The target is an RCK C-terminal domain-containing protein from Bacillus thuringiensis.

Target sequence: MSIFLGLVEPKALETIEMVFKGITIECFKVKNKALAAEKTIGQLEIRKIYNVTVIAIIRENMKKLFNPGPELVIEEGDMLVVPVERNEVKKLINELLSNRGD

Starting binder, an 81-residue miniprotein: SNVIKILKSIMSKGEGEEIVEKLLKIVDKYKKIKPGLKKIEKKLRKLYKAAKTTDPNSEKAQDIAIDIIVAANEIKEILSQ

This is the structural model for those sequences.
């Protein structure tokens, strides 16, 4: 039905999520002037506050930092790869990585 | 329980190839109505070849697994627009 009207079926998004055996893994871009920028993973207490572990950080130059430790400094333009169990956590991580605004 | 287990499960026993194949089927279905998927199709075809030829226990396999995850998220973003 939806393809006939040029629409994306809701089932397509569910299929992508099921590809990883029910684990939701999200990618978050660190925006310009984000609260997280120039802080370490440990300083943000991401594991403690959000109960998640960062799988990888991808720098703007495409270098992958696998299983980064608490001393790694997060930079603007980084992409964080994170397993996320709840939409509430996804929203909070987005806020942490979004521009602070003035 | 951890990052290594997640990445190994993605790449083990031909599962990396299967995941990329499933993502390619979704991309092929929608690429005419979401043209941004055409670039991701090219990435996925390269990842399929890489997954097929890479030792799943190697560090390179972990790198490929991350690329597959990123591609899946790019697809989700485009399909949600």
């Amino acid at each position: 039905m939806s393809i006939f009207l040029g629409l994306v079926e809701p089932k397509a998004l569910e299929t992508i999520e099921m590809v990883f055996k029910g684990i939701t893994i999200e990618c978050f871009k660190v925006k310009n002037k984000a609260l997280a920028a120039e802080k370490t993973i440990g300083q943000l207490e991401i594991r403690k506050i959000y109960n998640v572990t960062v799988i990888a950080i991808i720098r703007e130059n495409m270098k992958k930092l696998f299983n980064p430790g608490p001393e790694l400094v997060i930079e603007e333009g980084d992409m964080l790869v994170v397993p996320v169990e709840r939409n509430e956590v996804k929203k909070l991580i987005n806020e942490l990585l979004s521009n602070r605004g003035d | 329980s951890n990052v290594i287990k997640i990445l190994k499960s993605i790449m083990s026993k031909g599962e990396g190839e299967e995941i990329v194949e499933k993502l390619l089927k979704i991309v092929d279905k929608y690429k005419k109505i979401k043209p941004g998927l055409k670039k991701i199709e090219k990435k996925l075809r390269k990842l399929y070849k890489a997954a097929k030829t890479t030792d799943p226990n190697s560090e390179k396999a972990q790198d490929i697994a991350i690329d597959i995850i990123v591609a899946a998220n790019e697809i989700k973003e485009i399909l949600s627009q």

The site spans a helical face (Ala12 to Phe20), nearby loops and a strand surface that includes Ile25, Ile55, Lys64 and Phe66. All structures and effects reported here are computed, not measured. Each variant is compared with the reference, the best design up to that point. Mutated residues belong to the binder, and their contact partners to the target.

The first variant combines I26V and D63S. Ile26 packs on target Thr15 and Ile16, and Asp63 forms a salt bridge with Lys64. The predicted effect is favorable for binding, and both mutations enter the reference. Val26 keeps the same partners and Ser63 hydrogen-bonds to Lys64, so a small, neutral partner apparently suffices for this lysine.

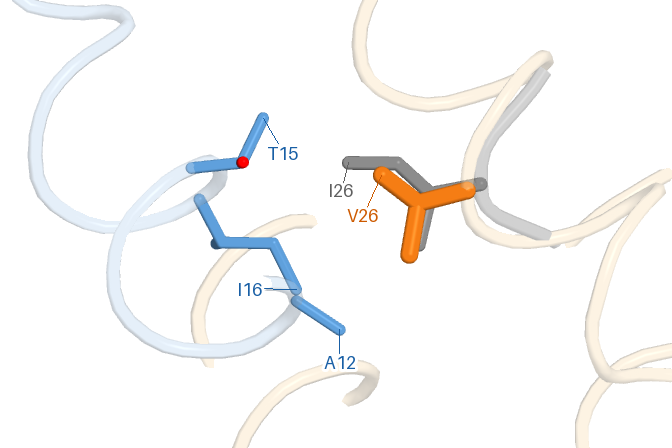
I26V beside target Ala12, Thr15 and Ile16, with the old side chain gray, the new one orange and target residues blue. Throughout, dashed lines are the polar contacts of just the one model drawn; the text follows the consensus of the predictions, so the two can differ.

V3A trims a helix 1 residue resting on target Ile55 and Asn67. The modeled complex suggests that it tightens binding, and it is carried forward. Ala3 keeps both contacts and binder Ile6 gains target Pro83, perhaps because the smaller side chain lets the helix settle closer.

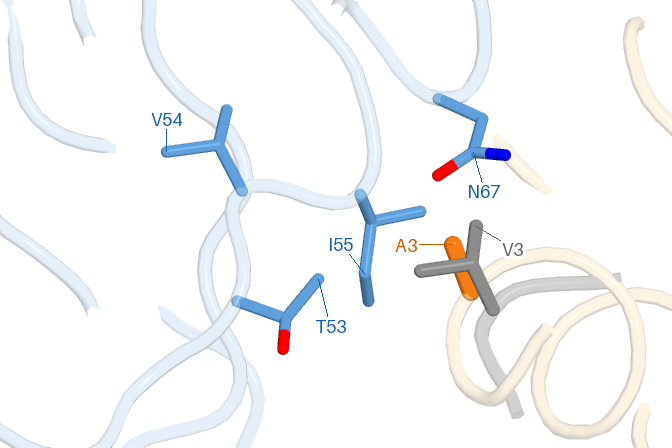
V3A near target Ile55 and Asn67.

A72Y and L79W enlarge helix 4 residues that touch target Phe20 and the Val8/Leu13 pair, respectively. Swapped into the reference, they are predicted to impair binding. Tyr72 adds a hydrogen bond to Glu17, but Trp79 and binder Tyr30 both lose Val8. The rings may crowd the existing packing.

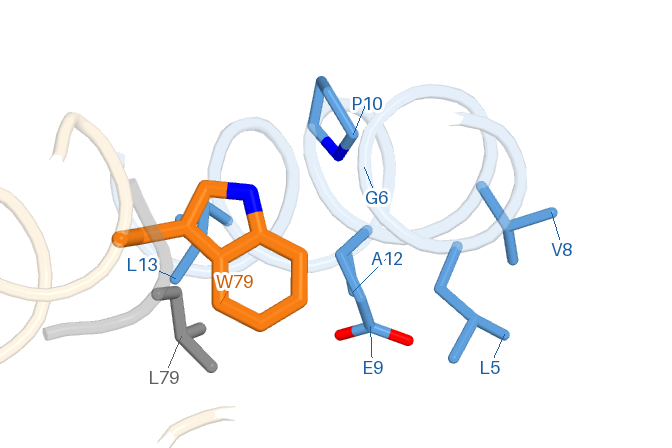
L79W near target Val8, Glu9 and Leu13.

I19W and I69M alter two residues on target Phe20. Ile19, in helix 2, also touches Val19, and Ile69, in helix 4, touches Ile25 and Val81. The predicted effect is strongly unfavorable. Trp19 keeps its partners, Met69 trades Val81 for Ile55, and helix 1 contacts rearrange, suggesting that this hydrophobic patch is sensitive to side-chain shape.

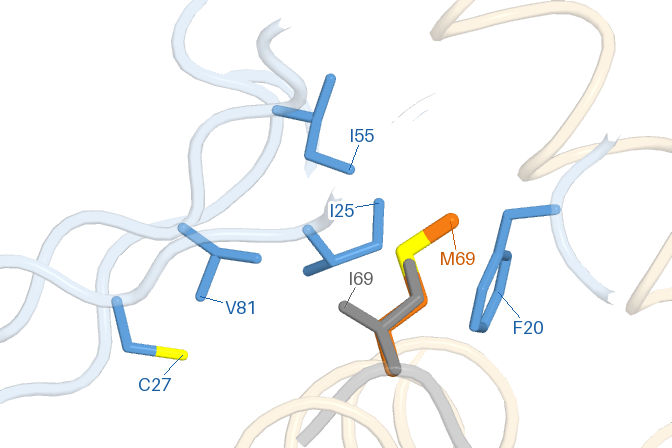
I69M among target Phe20, Ile25, Ile55 and Val81.

The next variant pairs I4F with L23I. Ile4 only grazes target Asn67, while Leu23 packs on Ile16 and Val19. Modeling suggests looser binding than the reference. Phe4 reaches Thr53, Ile55 and Asn67, and the new isoleucine retains leucine's partners. Binder Ala3 and Ile6 change partners, however, so the ring may displace helix 1.

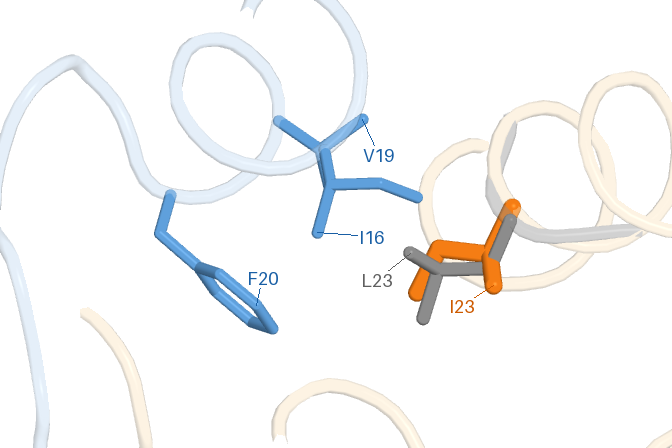
L23I beside target Ile16, Val19 and Phe20.

E15K reverses a helix 2 charge paired with target Lys21, while S63D restores aspartate where serine touches Lys64 and Phe66. Together they are predicted to impair binding severely. Lys15 finds no stable partner, plausibly repelled by Lys21, and Asp63 merely packs on Lys64 without regaining its salt bridge.

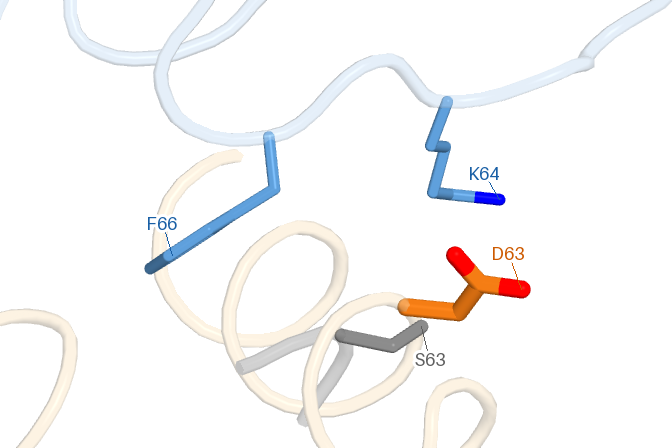
S63D beside target Lys64 and Phe66.

V70L and K76G both fall in helix 4, where Val70 touches target Met79, and Lys76 packs on Ile16 and pairs with Glu26. The computed effect is highly unfavorable. Leu70 moves to Ile58, Gly76 makes almost no contact, and the binder shifts its pose. Glycine removes the salt bridge and probably destabilizes the helix.

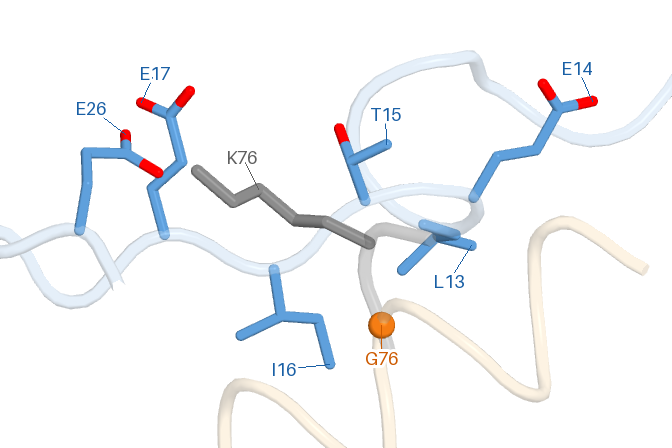
K76G near target Ile16, Glu17 and Glu26.

E15Y replaces the partner of target Lys21, and K22A shortens a residue lying on Val19. The model suggests that the pair loosens binding. Both new side chains still touch those residues, but packing by Tyr15 may be a poor substitute for a charge pair.

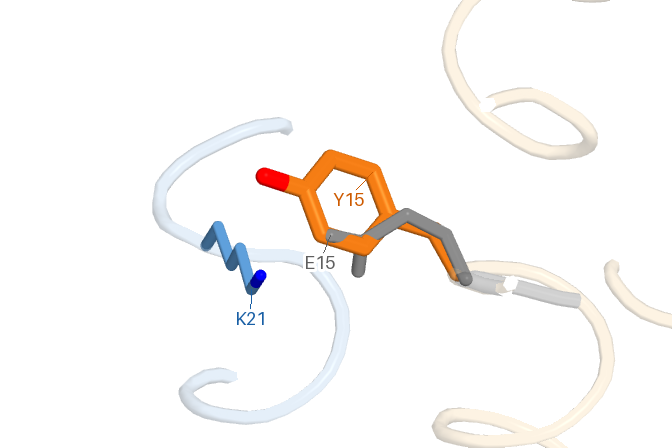
E15Y beside target Lys21.

E15Q and K76N neutralize the residues paired with target Lys21 and Glu26. In the reference background, they are predicted to weaken binding. Gln15 has no lasting contact and Asn76 only brushes Leu13. The amides apparently cannot replace the charges, and asparagine also lacks lysine's reach.

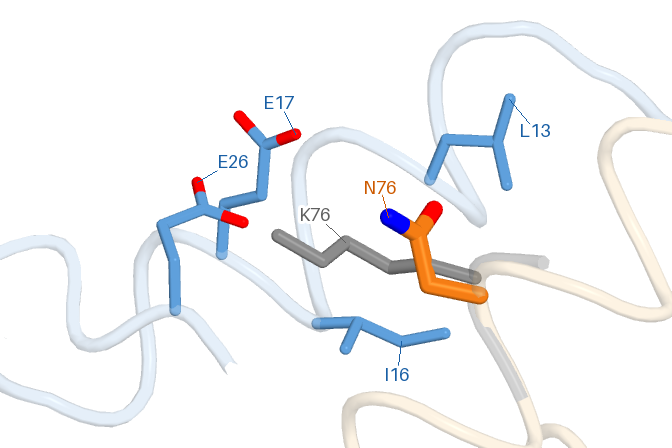
K76N near target Leu13, Ile16 and Glu26.

N2E changes a helix 1 residue with no steady partner, and I66V trims a helix 4 residue on target Ala56, Ile58, Lys64 and Phe66. The predicted effect is favorable, and both mutations join the reference. Glu2 forms a salt bridge with Arg47 and a hydrogen bond with Thr53, while Val66 gives up only Ala56. The new polar contacts are a plausible cause, though neither mutation is tested alone.

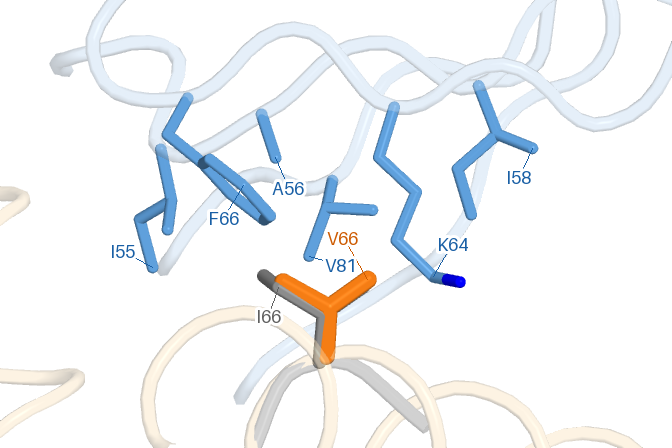
I66V among target Ala56, Ile58, Lys64 and Phe66.

N73V replaces a helix 4 residue that hydrogen-bonds to the backbone of target Ile25 and packs on Glu26 and Cys27. The modeled complex indicates looser binding. Val73 retains only Cys27. As a lone mutation, it points to the value of an amide that can bond to this strand.

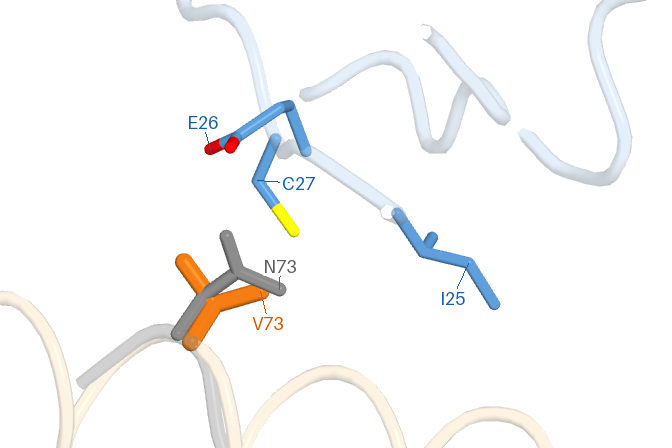
N73V beside target Ile25, Glu26 and Cys27.

I69Y and N73Y put tyrosines where isoleucine contacts target Phe20, Ile25 and Val81 and asparagine bonds to Ile25. The change is predicted to impair binding greatly. Tyr69 exchanges Val81 for Pro83, and Tyr73 bonds to the Cys27 backbone instead. Binder Glu2 and Tyr30 lose hydrogen bonds, suggesting that the rings disturb the wider fit.

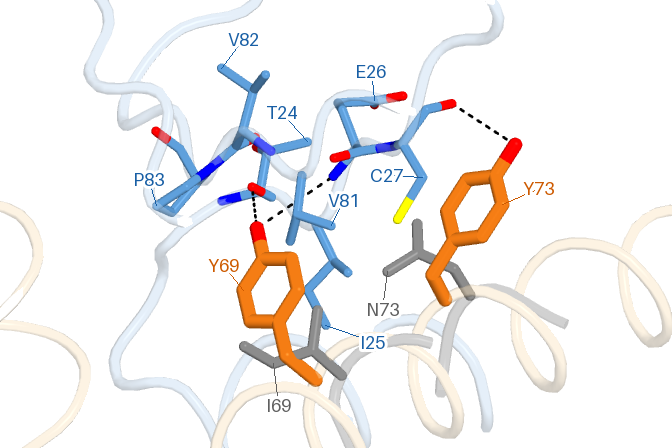
I69Y and N73Y near target Ile25, Glu26, Cys27, Val81 and Pro83.

I19Y and I69Y replace two isoleucines that share target Phe20. The predicted effect is strongly unfavorable. Both tyrosines leave Phe20 for Met18, Tyr19 bonds to the Ile16 backbone, and binder Glu15 loses its salt bridge. As with tryptophan and methionine earlier, longer side chains seem to fit this patch poorly.

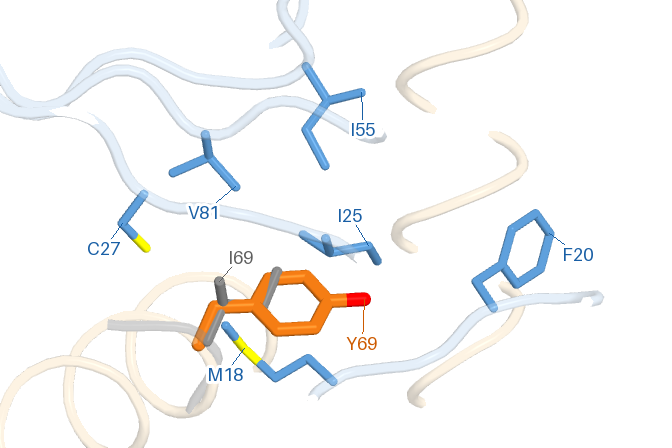
I69Y near target Met18, Phe20, Ile25 and Val81.

E2L removes the acid that engages target Arg47 and Thr53, and V66T adds a hydroxyl against Ile58, Lys64 and Phe66. The model suggests much looser binding. Leu2 scarcely reaches Thr53, and Thr66 loses Phe66. The missing salt bridge and the polar group on a largely hydrophobic surface could both contribute.

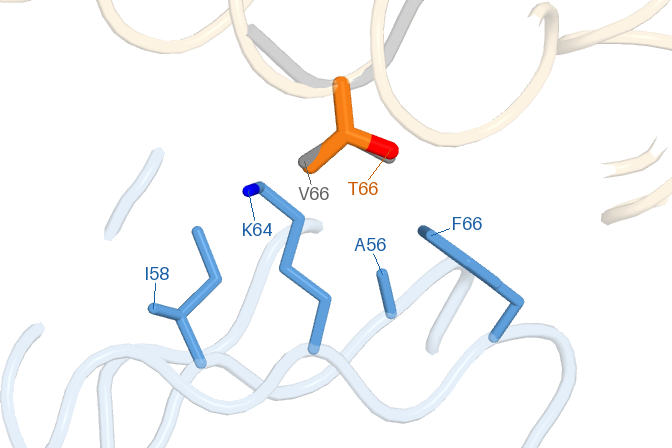
V66T among target Ile58, Lys64 and Phe66.

K22Q and D67N neutralize a lysine on target Val19 and a helix 4 aspartate paired with Lys64. Introduced together, they are predicted to impair binding severely. Gln22 stays on Val19, Asn67 of the binder keeps a hydrogen bond to Lys64, and binder Glu2 loses its bond to Thr53. The lost salt bridge may matter, but these modest changes do not fully explain so large a drop.

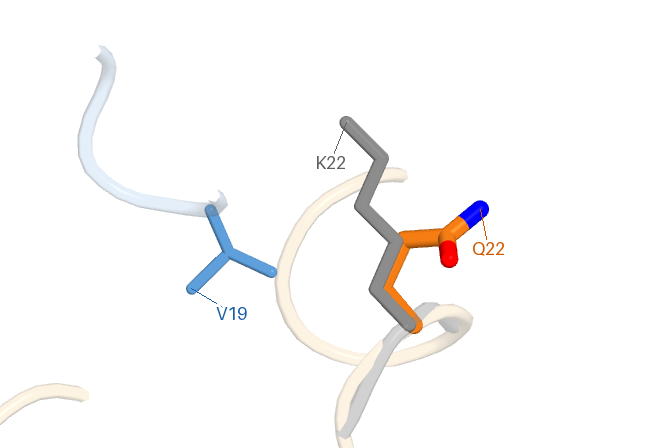
K22Q beside target Val19.

V70A and L79I alter residues that pack on target Met79 and the Val8/Leu13 pair, respectively. The computed effect is unfavorable. Ala70 seems too short to pack well, and Ile79 moves to Glu9 and Ala12. Binder Lys29 and Tyr30 each lose a polar contact with Glu9, possibly as a result.

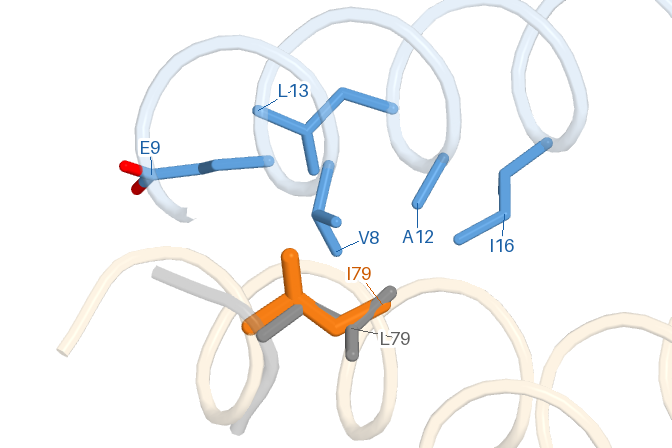
L79I near target Val8, Glu9, Ala12 and Leu13.

L79M alone changes the leucine on target Val8 and Leu13. The modeled complex suggests that it loosens binding. The methionine also moves to Glu9 and Ala12, and the same polar contacts with Glu9 disappear. Leucine's shape, rather than hydrophobicity alone, appears to matter.

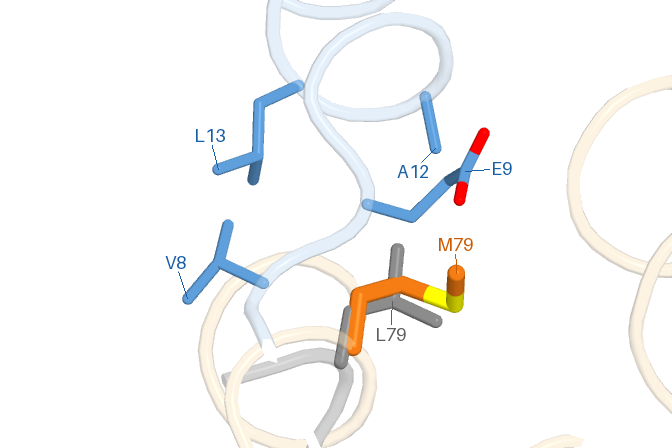
L79M near target Val8, Glu9, Ala12 and Leu13.

I6L changes a helix 1 residue on target Ile55 and Pro83, and A72D places a charge where alanine touches Phe20. Swapped into the reference, they are predicted to impair binding. Leu6 trades Pro83 for Ile25, Asp72 leaves Phe20 for Ile16, and binder Glu15 loses Lys21. A carboxylate is probably costly against this nonpolar face.

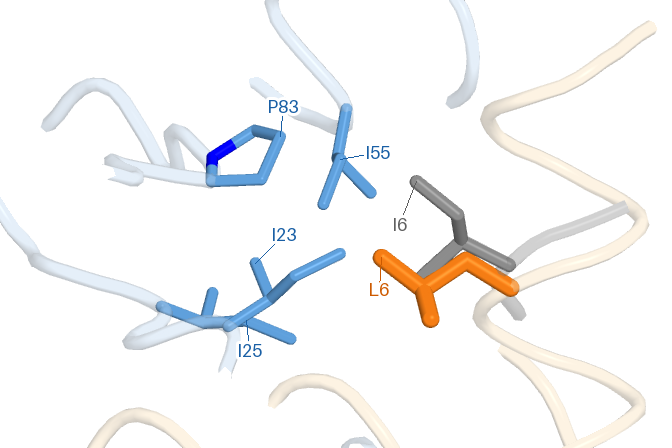
I6L among target Ile23, Ile25, Ile55 and Pro83.

The best design overall carries N2E, V3A, I26V, D63S and I66V. It has a confidently modeled interface and is predicted to bind far better than the starting binder.

Final sequence: SEAIKILKSIMSKGEGEEIVEKLLKVVDKYKKIKPGLKKIEKKLRKLYKAAKTTDPNSEKAQSIAVDIIVAANEIKEILSQ

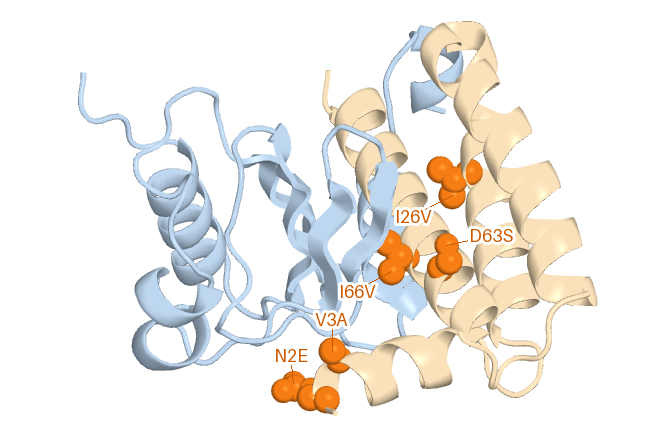
The final complex, with the target pale blue, the binder pale orange and side chains that differ from the start as orange spheres.

The predictions favor compact aliphatic side chains on this target's hydrophobic surfaces: binder Ile19, Ile69 and Ala72 around target Phe20, Val66 on Ile58 and Phe66, Val70 on Met79, and Leu79 on Val8 and Leu13. Small residues suit binder positions 3, 26 and 63. Around this core, they favor complementary charges, with binder Glu2, Glu15, Asp67 and Lys76 facing target Arg47, Lys21, Lys64 and Glu26. They also favor binder Asn73 bonded to the target's Ile25 backbone, and intact contacts from binder Lys29 and Tyr30 to target Glu9.

The models disfavor added aromatic bulk, polar groups on the hydrophobic patches, and loss of those charge pairs. Evidence for individual positions is most direct at 3, 73 and 79, since the other mutations are evaluated only in pairs.